Mutating a minibinder against ThiS

The target was the bacterial thiamine biosynthesis protein ThiS.

Target sequence: MVSFMRVRVKLFGLLGRRFPDYDLEKGLEVEVPEGARIGELLARLEISNNEDAVVTVNGLVQKTDRTLKHRDLVYIFQSVVGG

Starting binder sequence: SLSLEKFSKKQYYLVINALTSLMVYHETKEGTPEELIKEIEEKMKKAGMTKEEFKELFKIIVKKYGMVDEFKEMAKNAPPELKKFYEEVLKDLQ

A model of the two together, with the target as the first chain:
């Protein structure tokens, strides 16, 4: 049996424009398998690892191979200034 | 993309951590502003950043991620200990 957990995601920069009716104050509630890594969360949101995105969990920058926990607050930042 | 010639990657992530810690404080109201500021200043010192360098990089990051309006909103609701810091940063964001 696969257990699932929920994380709260907030999107900054251009990322929020991809989601209709996205409300920054509410964010997104995302269901992932228990033990999922940040990279798996990004894949579920269709955010490419090769974008210049920075991810924080509970206020701290993390690499995409770090494991998420239930109820983590995840901020994802994408630059509004293209290269 | 950038690397800002003036700042290291460590300094860059330190300032992102400071911004997001402030955002988490405003969202949860957990902790105290005084402890948060103290932690930010201690980390800034350990990373070899002056206050001027920190403010400069903070402004660059806020602009880079399109956070100017969110930061202004946070500043409106800031407790007194944070208002001094936010006012200095907002002055130069426009």
């Amino acid at each position: 049996m696969v257990s699932f957990m929920r994380v709260r995601v907030k999107l900054f920069g251009l990322l929020g424009r991809r989601f209709p009716d996205y409300d920054l104050e509410k964010g997104l509630e995302v269901e992932v398998p228990e033990g999922a890594r940040i990279g798996e969360l990004l894949a579920r949101l269709e955010i490419s690892n090769n974008e210049d995105a920075v991810v924080t969990v509970n206020g701290l920058v993390q690499k995409t191979d770090r494991t998420l926990k239930h109820r983590d607050l995840v901020y994802i930042f994408q630059s509004v200034v293209g290269g | 993309s950038l690397s800002l010639e003036k700042f290291s990657k460590k300094q860059y992530y330190l300032v992102i951590n400071a911004l997001t810690s402030l955002m988490v404080y405003h969202e949860t109201k957990e902790g105290t502003p005084e402890e948060l500021i103290k932690e930010i200043e201690e980390k800034m010192k350990k990373a070899g950043m002056t206050k001027e360098e920190f403010k400069e990089l903070f402004k660059i990051i806020v602009k880079k991620y399109g956070m100017v309006d969110e930061f202004k909103e946070m500043a409106k609701n800031a407790p007194p200990e944070l208002k001094k810091f936010y006012e200095e940063v907002l002055k130069d964001l426009q």

All structures and outcomes here were computed from predicted complexes and their interfaces, not measured.

1. The first variant combined Y13V, V24P, E27Y and Y65T. In the starting parent, Y13 touched target V61, V24 met target N58, L73 and Y75, E27 paired with target K10, and Y65 lay against target F77, Q78 and S79. Predicted binding favored the parent by a wide margin. The variant could not be placed reliably. Proline may have disrupted helix 1, though its effect was not isolated.

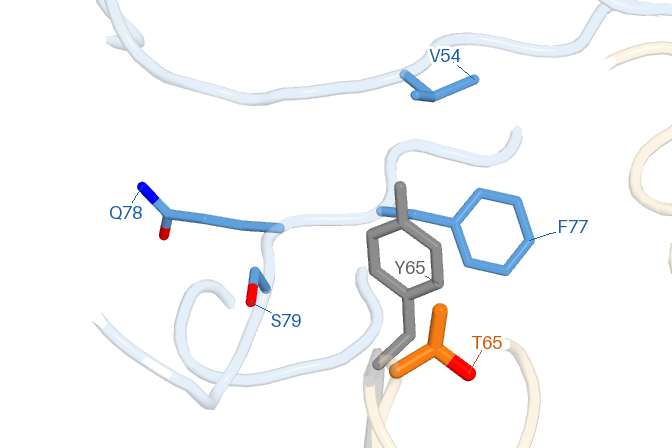
Y65T laid onto the parent's pose near target V54, F77, Q78 and S79, with the old side chain gray, the new orange and the target blue. Dashes in these pictures mark polar contacts in a single prediction; the description keeps to bonds found in a majority of the models.

2. Next came N17I, M23D, K63H and K64Q. N17 had hydrogen-bonded to the target's V61 backbone, M23 rested on target F12, Y75 and F77, and both lysines lay near target V80. The modelled grip was far looser, with no dependable pose. Placing a charged aspartate among aromatic rings was one plausible cost.

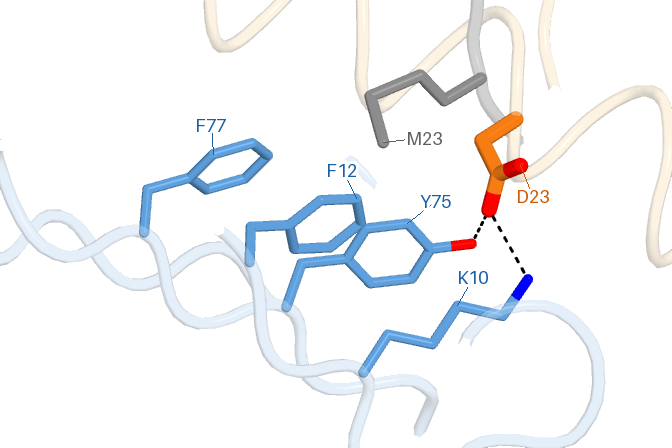
M23D beside target K10, F12, Y75 and F77.

3. N17S and K64H replaced residues that bonded to the target backbone at V61 and V80, respectively. Predicted binding was impaired. S17 bonded to the target's G59 backbone instead, while H64 touched target V80 without the backbone bond. Either shift could have contributed.

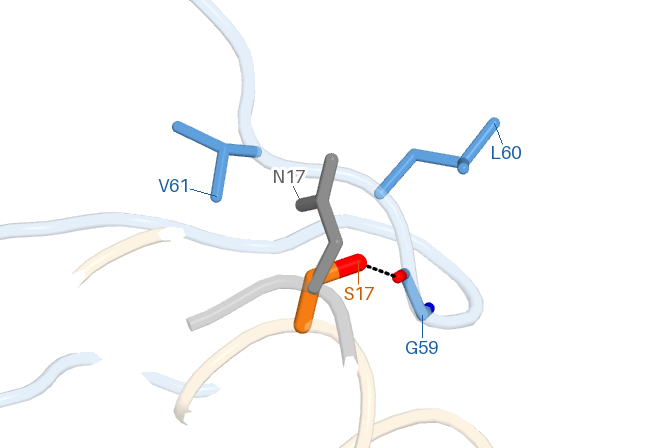
N17S beside target G59, L60 and V61.

4. M23I and E27L altered the methionine on the target's aromatic patch and the glutamate salt-bridged to target K10. The parent held a large predicted advantage. No trustworthy pose emerged. Leucine cannot form that bridge, and branched isoleucine may have fitted the rings less well than flexible methionine.

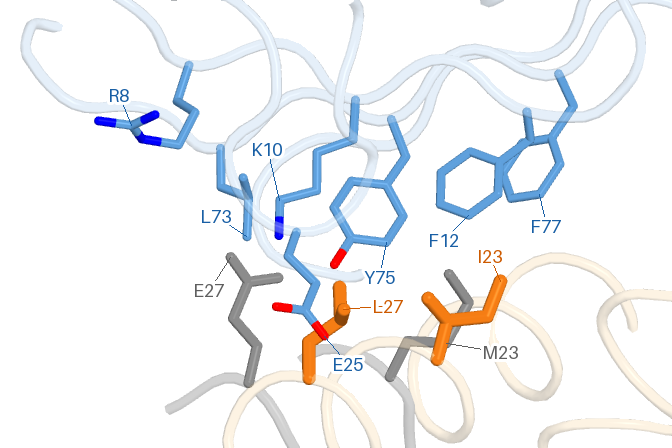
E27L and M23I near target K10, F12, L73, Y75 and F77.

5. Y65W and E70A changed the tyrosine lying along target F77 to S79 and the glutamate touching target L24. The computed grip loosened. W65 bonded to the target's Q78 backbone, but A70 made no lasting contact, and binder K64 lost its bond to target V80. The larger ring may have displaced its neighbor.

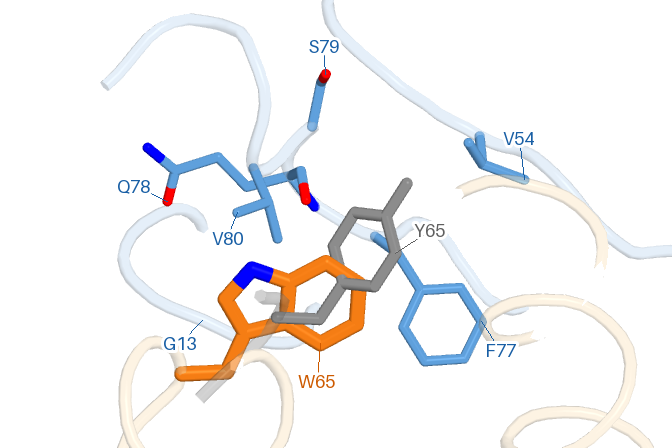
Y65W among target G13, F77, Q78, S79 and V80.

6. Y13K and M23L replaced residues touching target V61 and the aromatic patch, respectively. Binding was predicted to suffer. Both new side chains kept those partners, but binder T20 lost its bond to target G59 and its contact with target F77, suggesting that helix 1 sat differently.

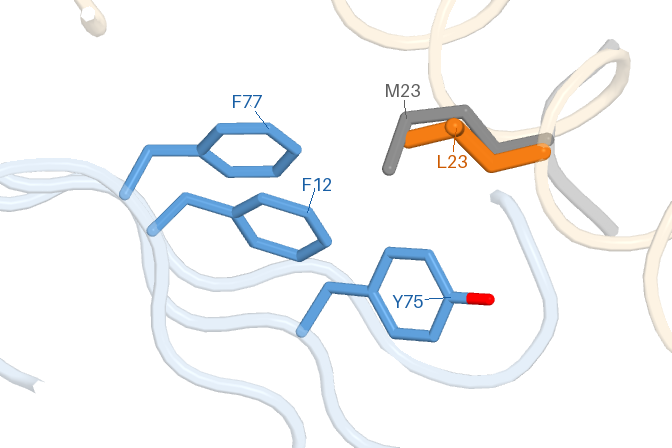
M23L beside target F12, Y75 and F77.

7. Y13N and V24K changed the tyrosine on target V61 and the valine against target N58, L73 and Y75. The predicted advantage went to the parent. N13 only grazed target V61, and K24 kept just target N58, so lost hydrophobic packing was the likely cost.

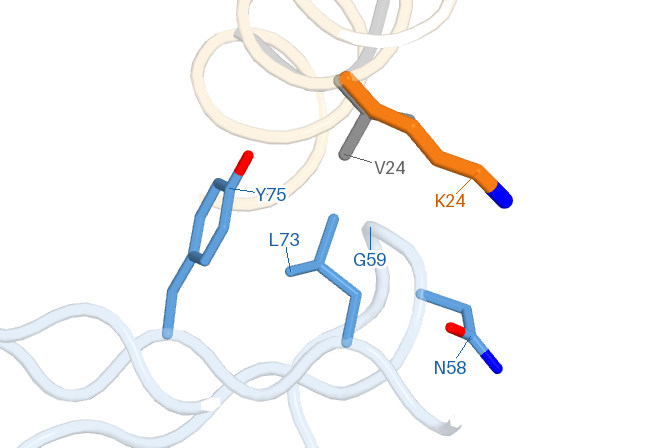
V24K beside target N58, G59, L73 and Y75.

8. T20L, K64S, Y65N and E70D came together. T20 had nestled among target T56, G59, Y75 and F77, K64 and Y65 lined target F77 to V80, and E70 touched target L24. The modelled grip was much looser, and the placement uncertain. Leucine may have crowded a tight site, while asparagine gave up aromatic packing.

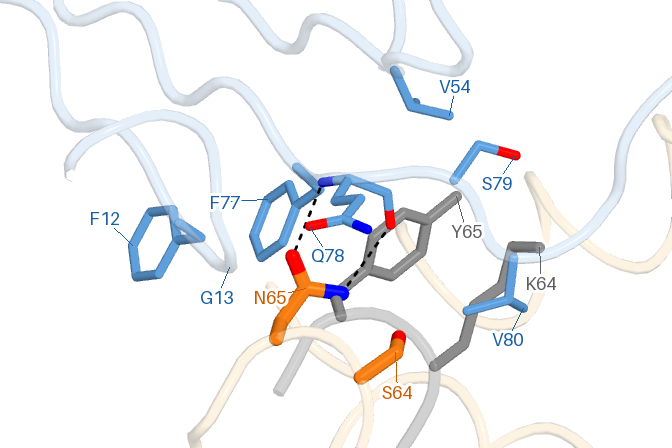
Y65N and K64S near target G13, F77, Q78, S79 and V80.

9. V24D and E27D replaced two residues resting on target L73, the latter also paired with target K10. Computed binding was impaired. D27 kept the salt bridge and D24 hydrogen-bonded to target Y75, but neither packed against target L73. Polar contacts apparently did not repay the lost nonpolar ones.

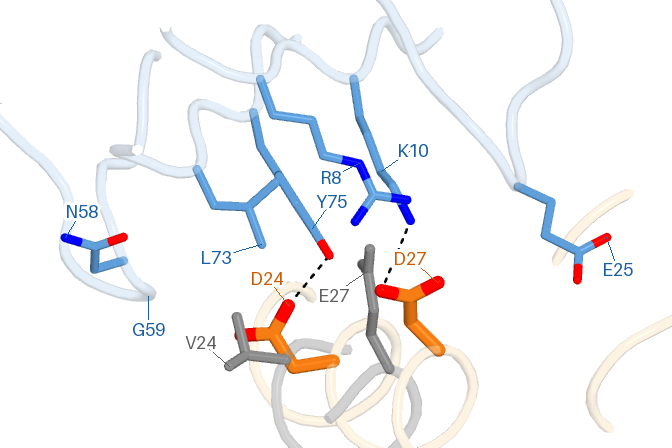
E27D and V24D near target K10, N58, L73 and Y75.

10. This variant carried L2M, K43R, K64H and M67L. L2 and K43 had no stable target contact, K64 met target S79 and V80, and M67 touched target F12 and F77. Predicted binding favored the variant, which became the parent. H64 joined binder L4 and Y12 against target V80, L67 kept target F12, and M2 and R43 only brushed the target. Packing around the target's tail may have helped, but no single mutation could be credited.

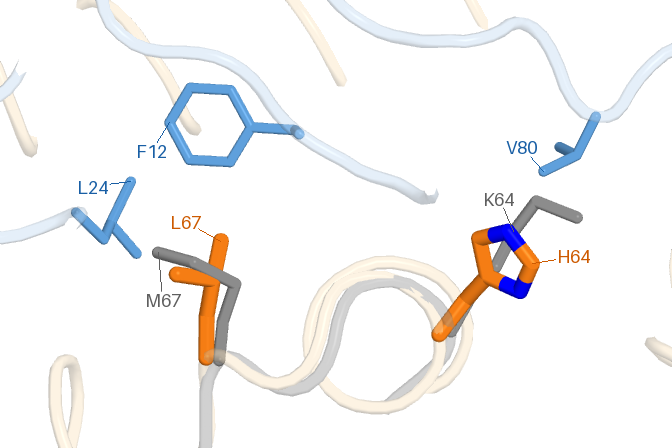
K64H and M67L near target F12, L24 and V80, with the old binder laid onto the new pose.

11. Y12F and T20S changed the tyrosine on target V80 and V81 and the threonine bonded to the target's G59 backbone. The predicted grip tightened, and both mutations were carried forward. S20 hydrogen-bonded to target T56, binder F12 grazed target V54, and binder M23 regained target F77. The smaller serine perhaps let helix 1 settle better, though it was not tested alone.

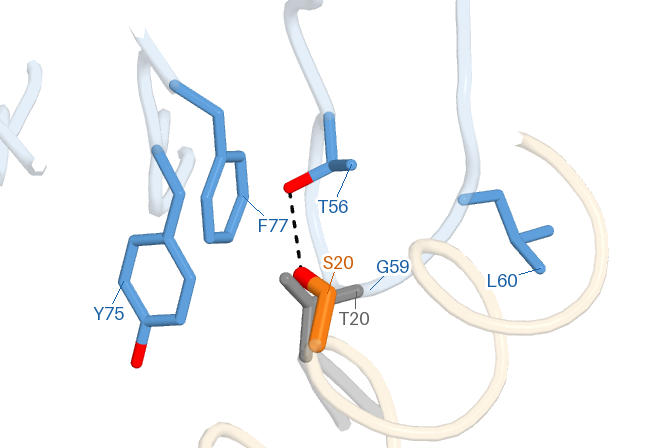
T20S among target T56, G59, Y75 and F77.

12. S20T and H64K restored starting residues where serine had bonded to target T56 and histidine had touched target V80. The parent had a large advantage in predicted binding. T20 switched its bond back to target G59, K64 found no steady partner, and binder M23 lost target F77. Either reversion could have mattered.

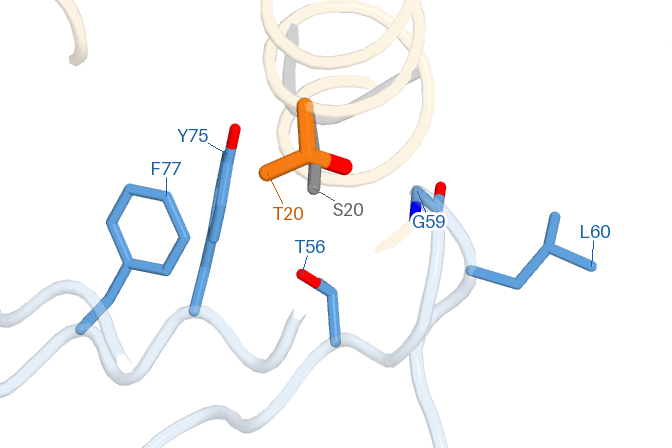
S20T among target T56, G59, Y75 and F77.

13. F12E and E27A replaced a ring grazing target V54 and a glutamate then bridging target R8 and K10. The modelled grip was about as tight as before, and the parent was retained. E12 hydrogen-bonded to target S79 and the backbone of target V80 and V81, while A27 scarcely reached target Y75. A gain at one site may have offset a loss at the other.

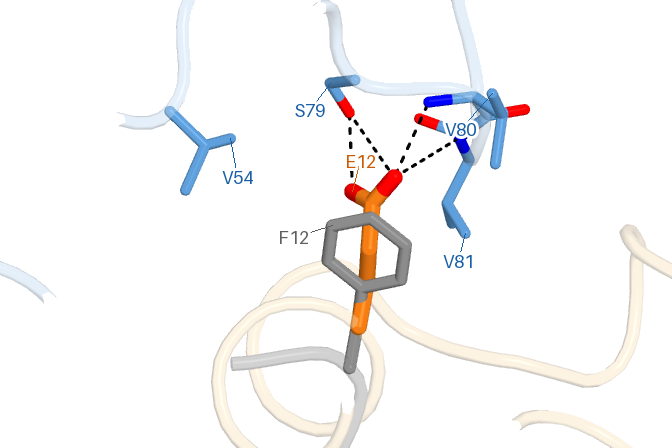
Binder F12E beside target V54, S79, V80 and V81.

14. Next were I16R, N17F, V24I and L67P. I16 had touched target F77, N17 target L60 and V61, V24 target N58, L73 and Y75, and L67 target F12. Predicted binding was severely impaired, leaving no reliable pose. A buried arginine, a lost asparagine hydrogen bond and a proline in helix 4 were all plausible causes.

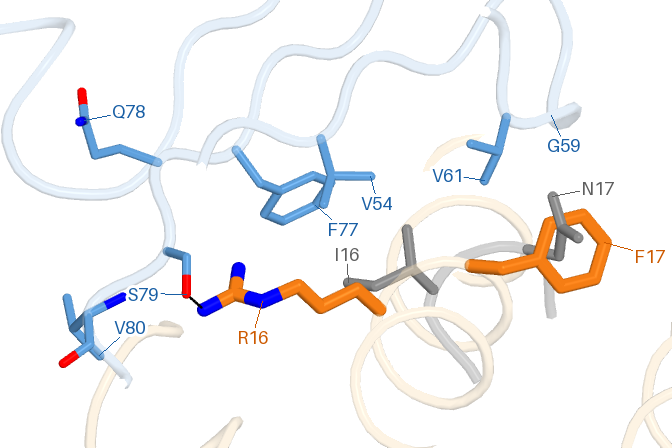
I16R and N17F near target V54, G59, V61 and F77.

15. I16M and H64Q changed residues resting on target F77 and V80, respectively. The predicted advantage went to the variant, making it the new parent. M16 spanned target V54, V61 and F77. Q64 hydrogen-bonded to target S79, touched target V81 and made a backbone bond with target V80. Methionine's reach probably suited the hydrophobic surface, and glutamine's amide the polar groups of the tail.

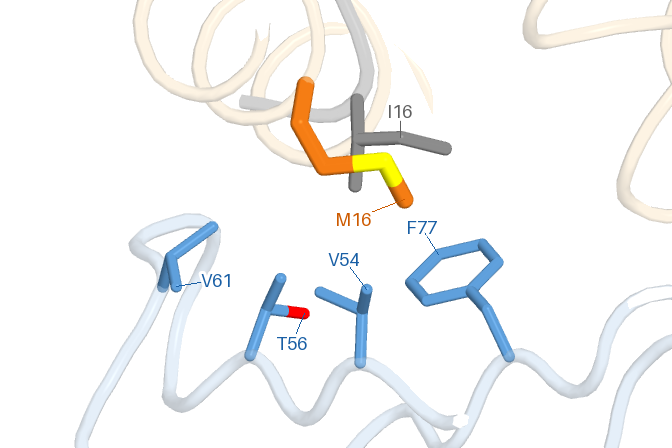
I16M among target V54, T56, V61 and F77.

16. F12M, S21E, E27G and E70I followed. Binder F12 had touched target V54, S21 bonded to target G59, E27 engaged target K10, L73 and Y75, and E70 met target F12 and L24. The computed grip was far looser. M12 and G27 lost steady contact, E21 touched target G59 and L60 without the hydrogen bond, and I70 kept the old partners. Besides those losses, glycine may have destabilized helix 1.

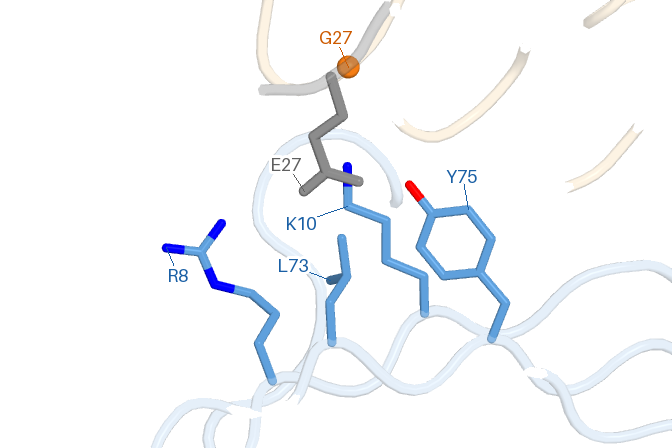
E27G beside target R8, K10, L73 and Y75.

17. V24P and Y65I replaced the valine on target N58, L73 and Y75 and the tyrosine covering target V54 and F77 to S79. Modelled binding was greatly impaired, and no pose was convincing. As in the first variant, a helical proline accompanied the loss of the ring, so their effects could not be separated.

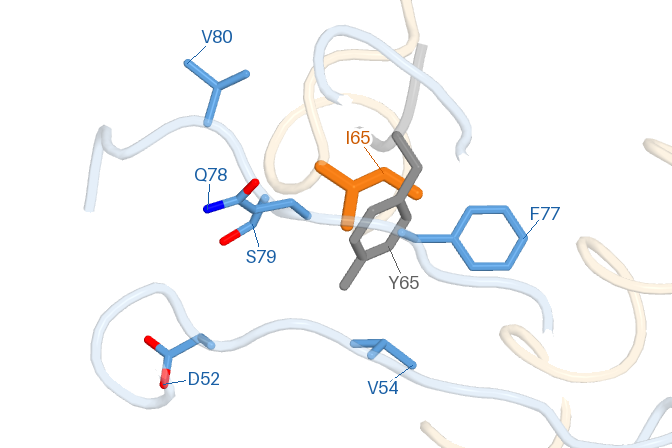
Y65I near target V54, F77, Q78 and S79.

18. Q64H and F71L changed the glutamine bonded to target S79 and V80 and a phenylalanine without lasting target contact. Predicted binding was roughly a tie, so the parent stayed. H64 lost the hydrogen bond to target S79 but still touched it and kept the backbone bond, while L71 remained off the interface. This hinted that M16 mattered more than Q64 in variant 15.

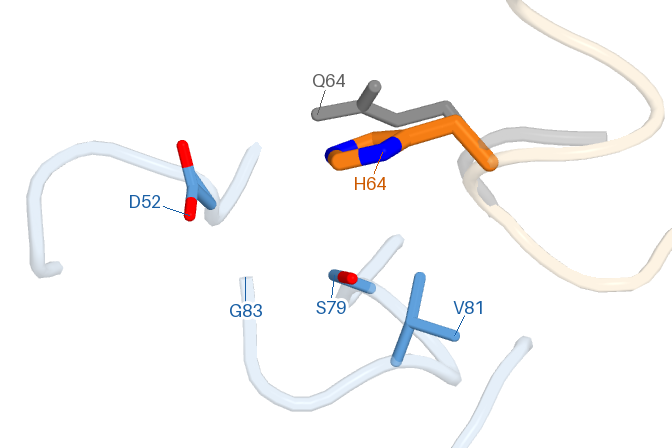
Q64H near target D52, S79, V81 and G83.

The best design was variant 15, predicted to bind far better than the start, with a confidently modelled interface. It carried L2M, Y12F, I16M, T20S, K43R, K64Q and M67L.

Final binder sequence: SMSLEKFSKKQFYLVMNALSSLMVYHETKEGTPEELIKEIEERMKKAGMTKEEFKELFKIIVKQYGLVDEFKEMAKNAPPELKKFYEEVLKDLQ

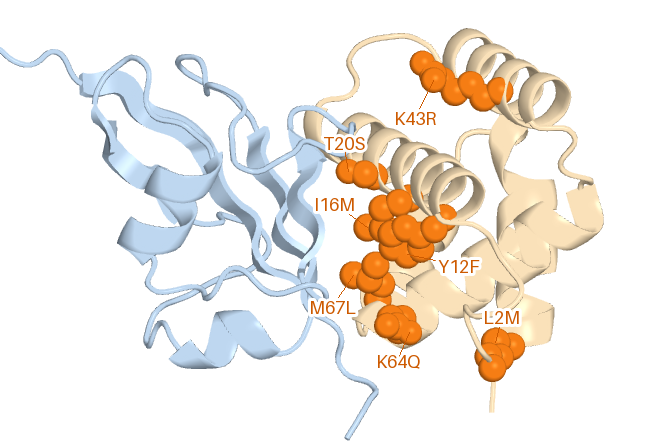
The final complex, with the target pale blue, the binder pale orange and side chains that differ from the start as orange spheres.

The predictions favored a helix 1 that laid nonpolar side chains across the target's strands: M16 on target V54, V61 and F77, M23 on target F12, Y75 and F77, and V24 on target L73 and Y75, flanked by the binder's F12 and Y13 rings. Between them, small polar residues supplied hydrogen bonds, N17 and S21 to the target backbone and S20 to target T56. E27 paired with target K10, although alanine was tolerated there alongside F12E.

Beyond helix 1, the predictions favored tyrosine at binder position 65 and glutamine or histidine at 64 against the target's tail, with L67 and E70 covering target F12. They disfavored variants with proline or glycine in the contacting helices, charge at binder positions 16, 23 or 24, extra bulk at 20, or a replacement for Y65. Because the mutations always came in groups, each of these preferences remains an inference.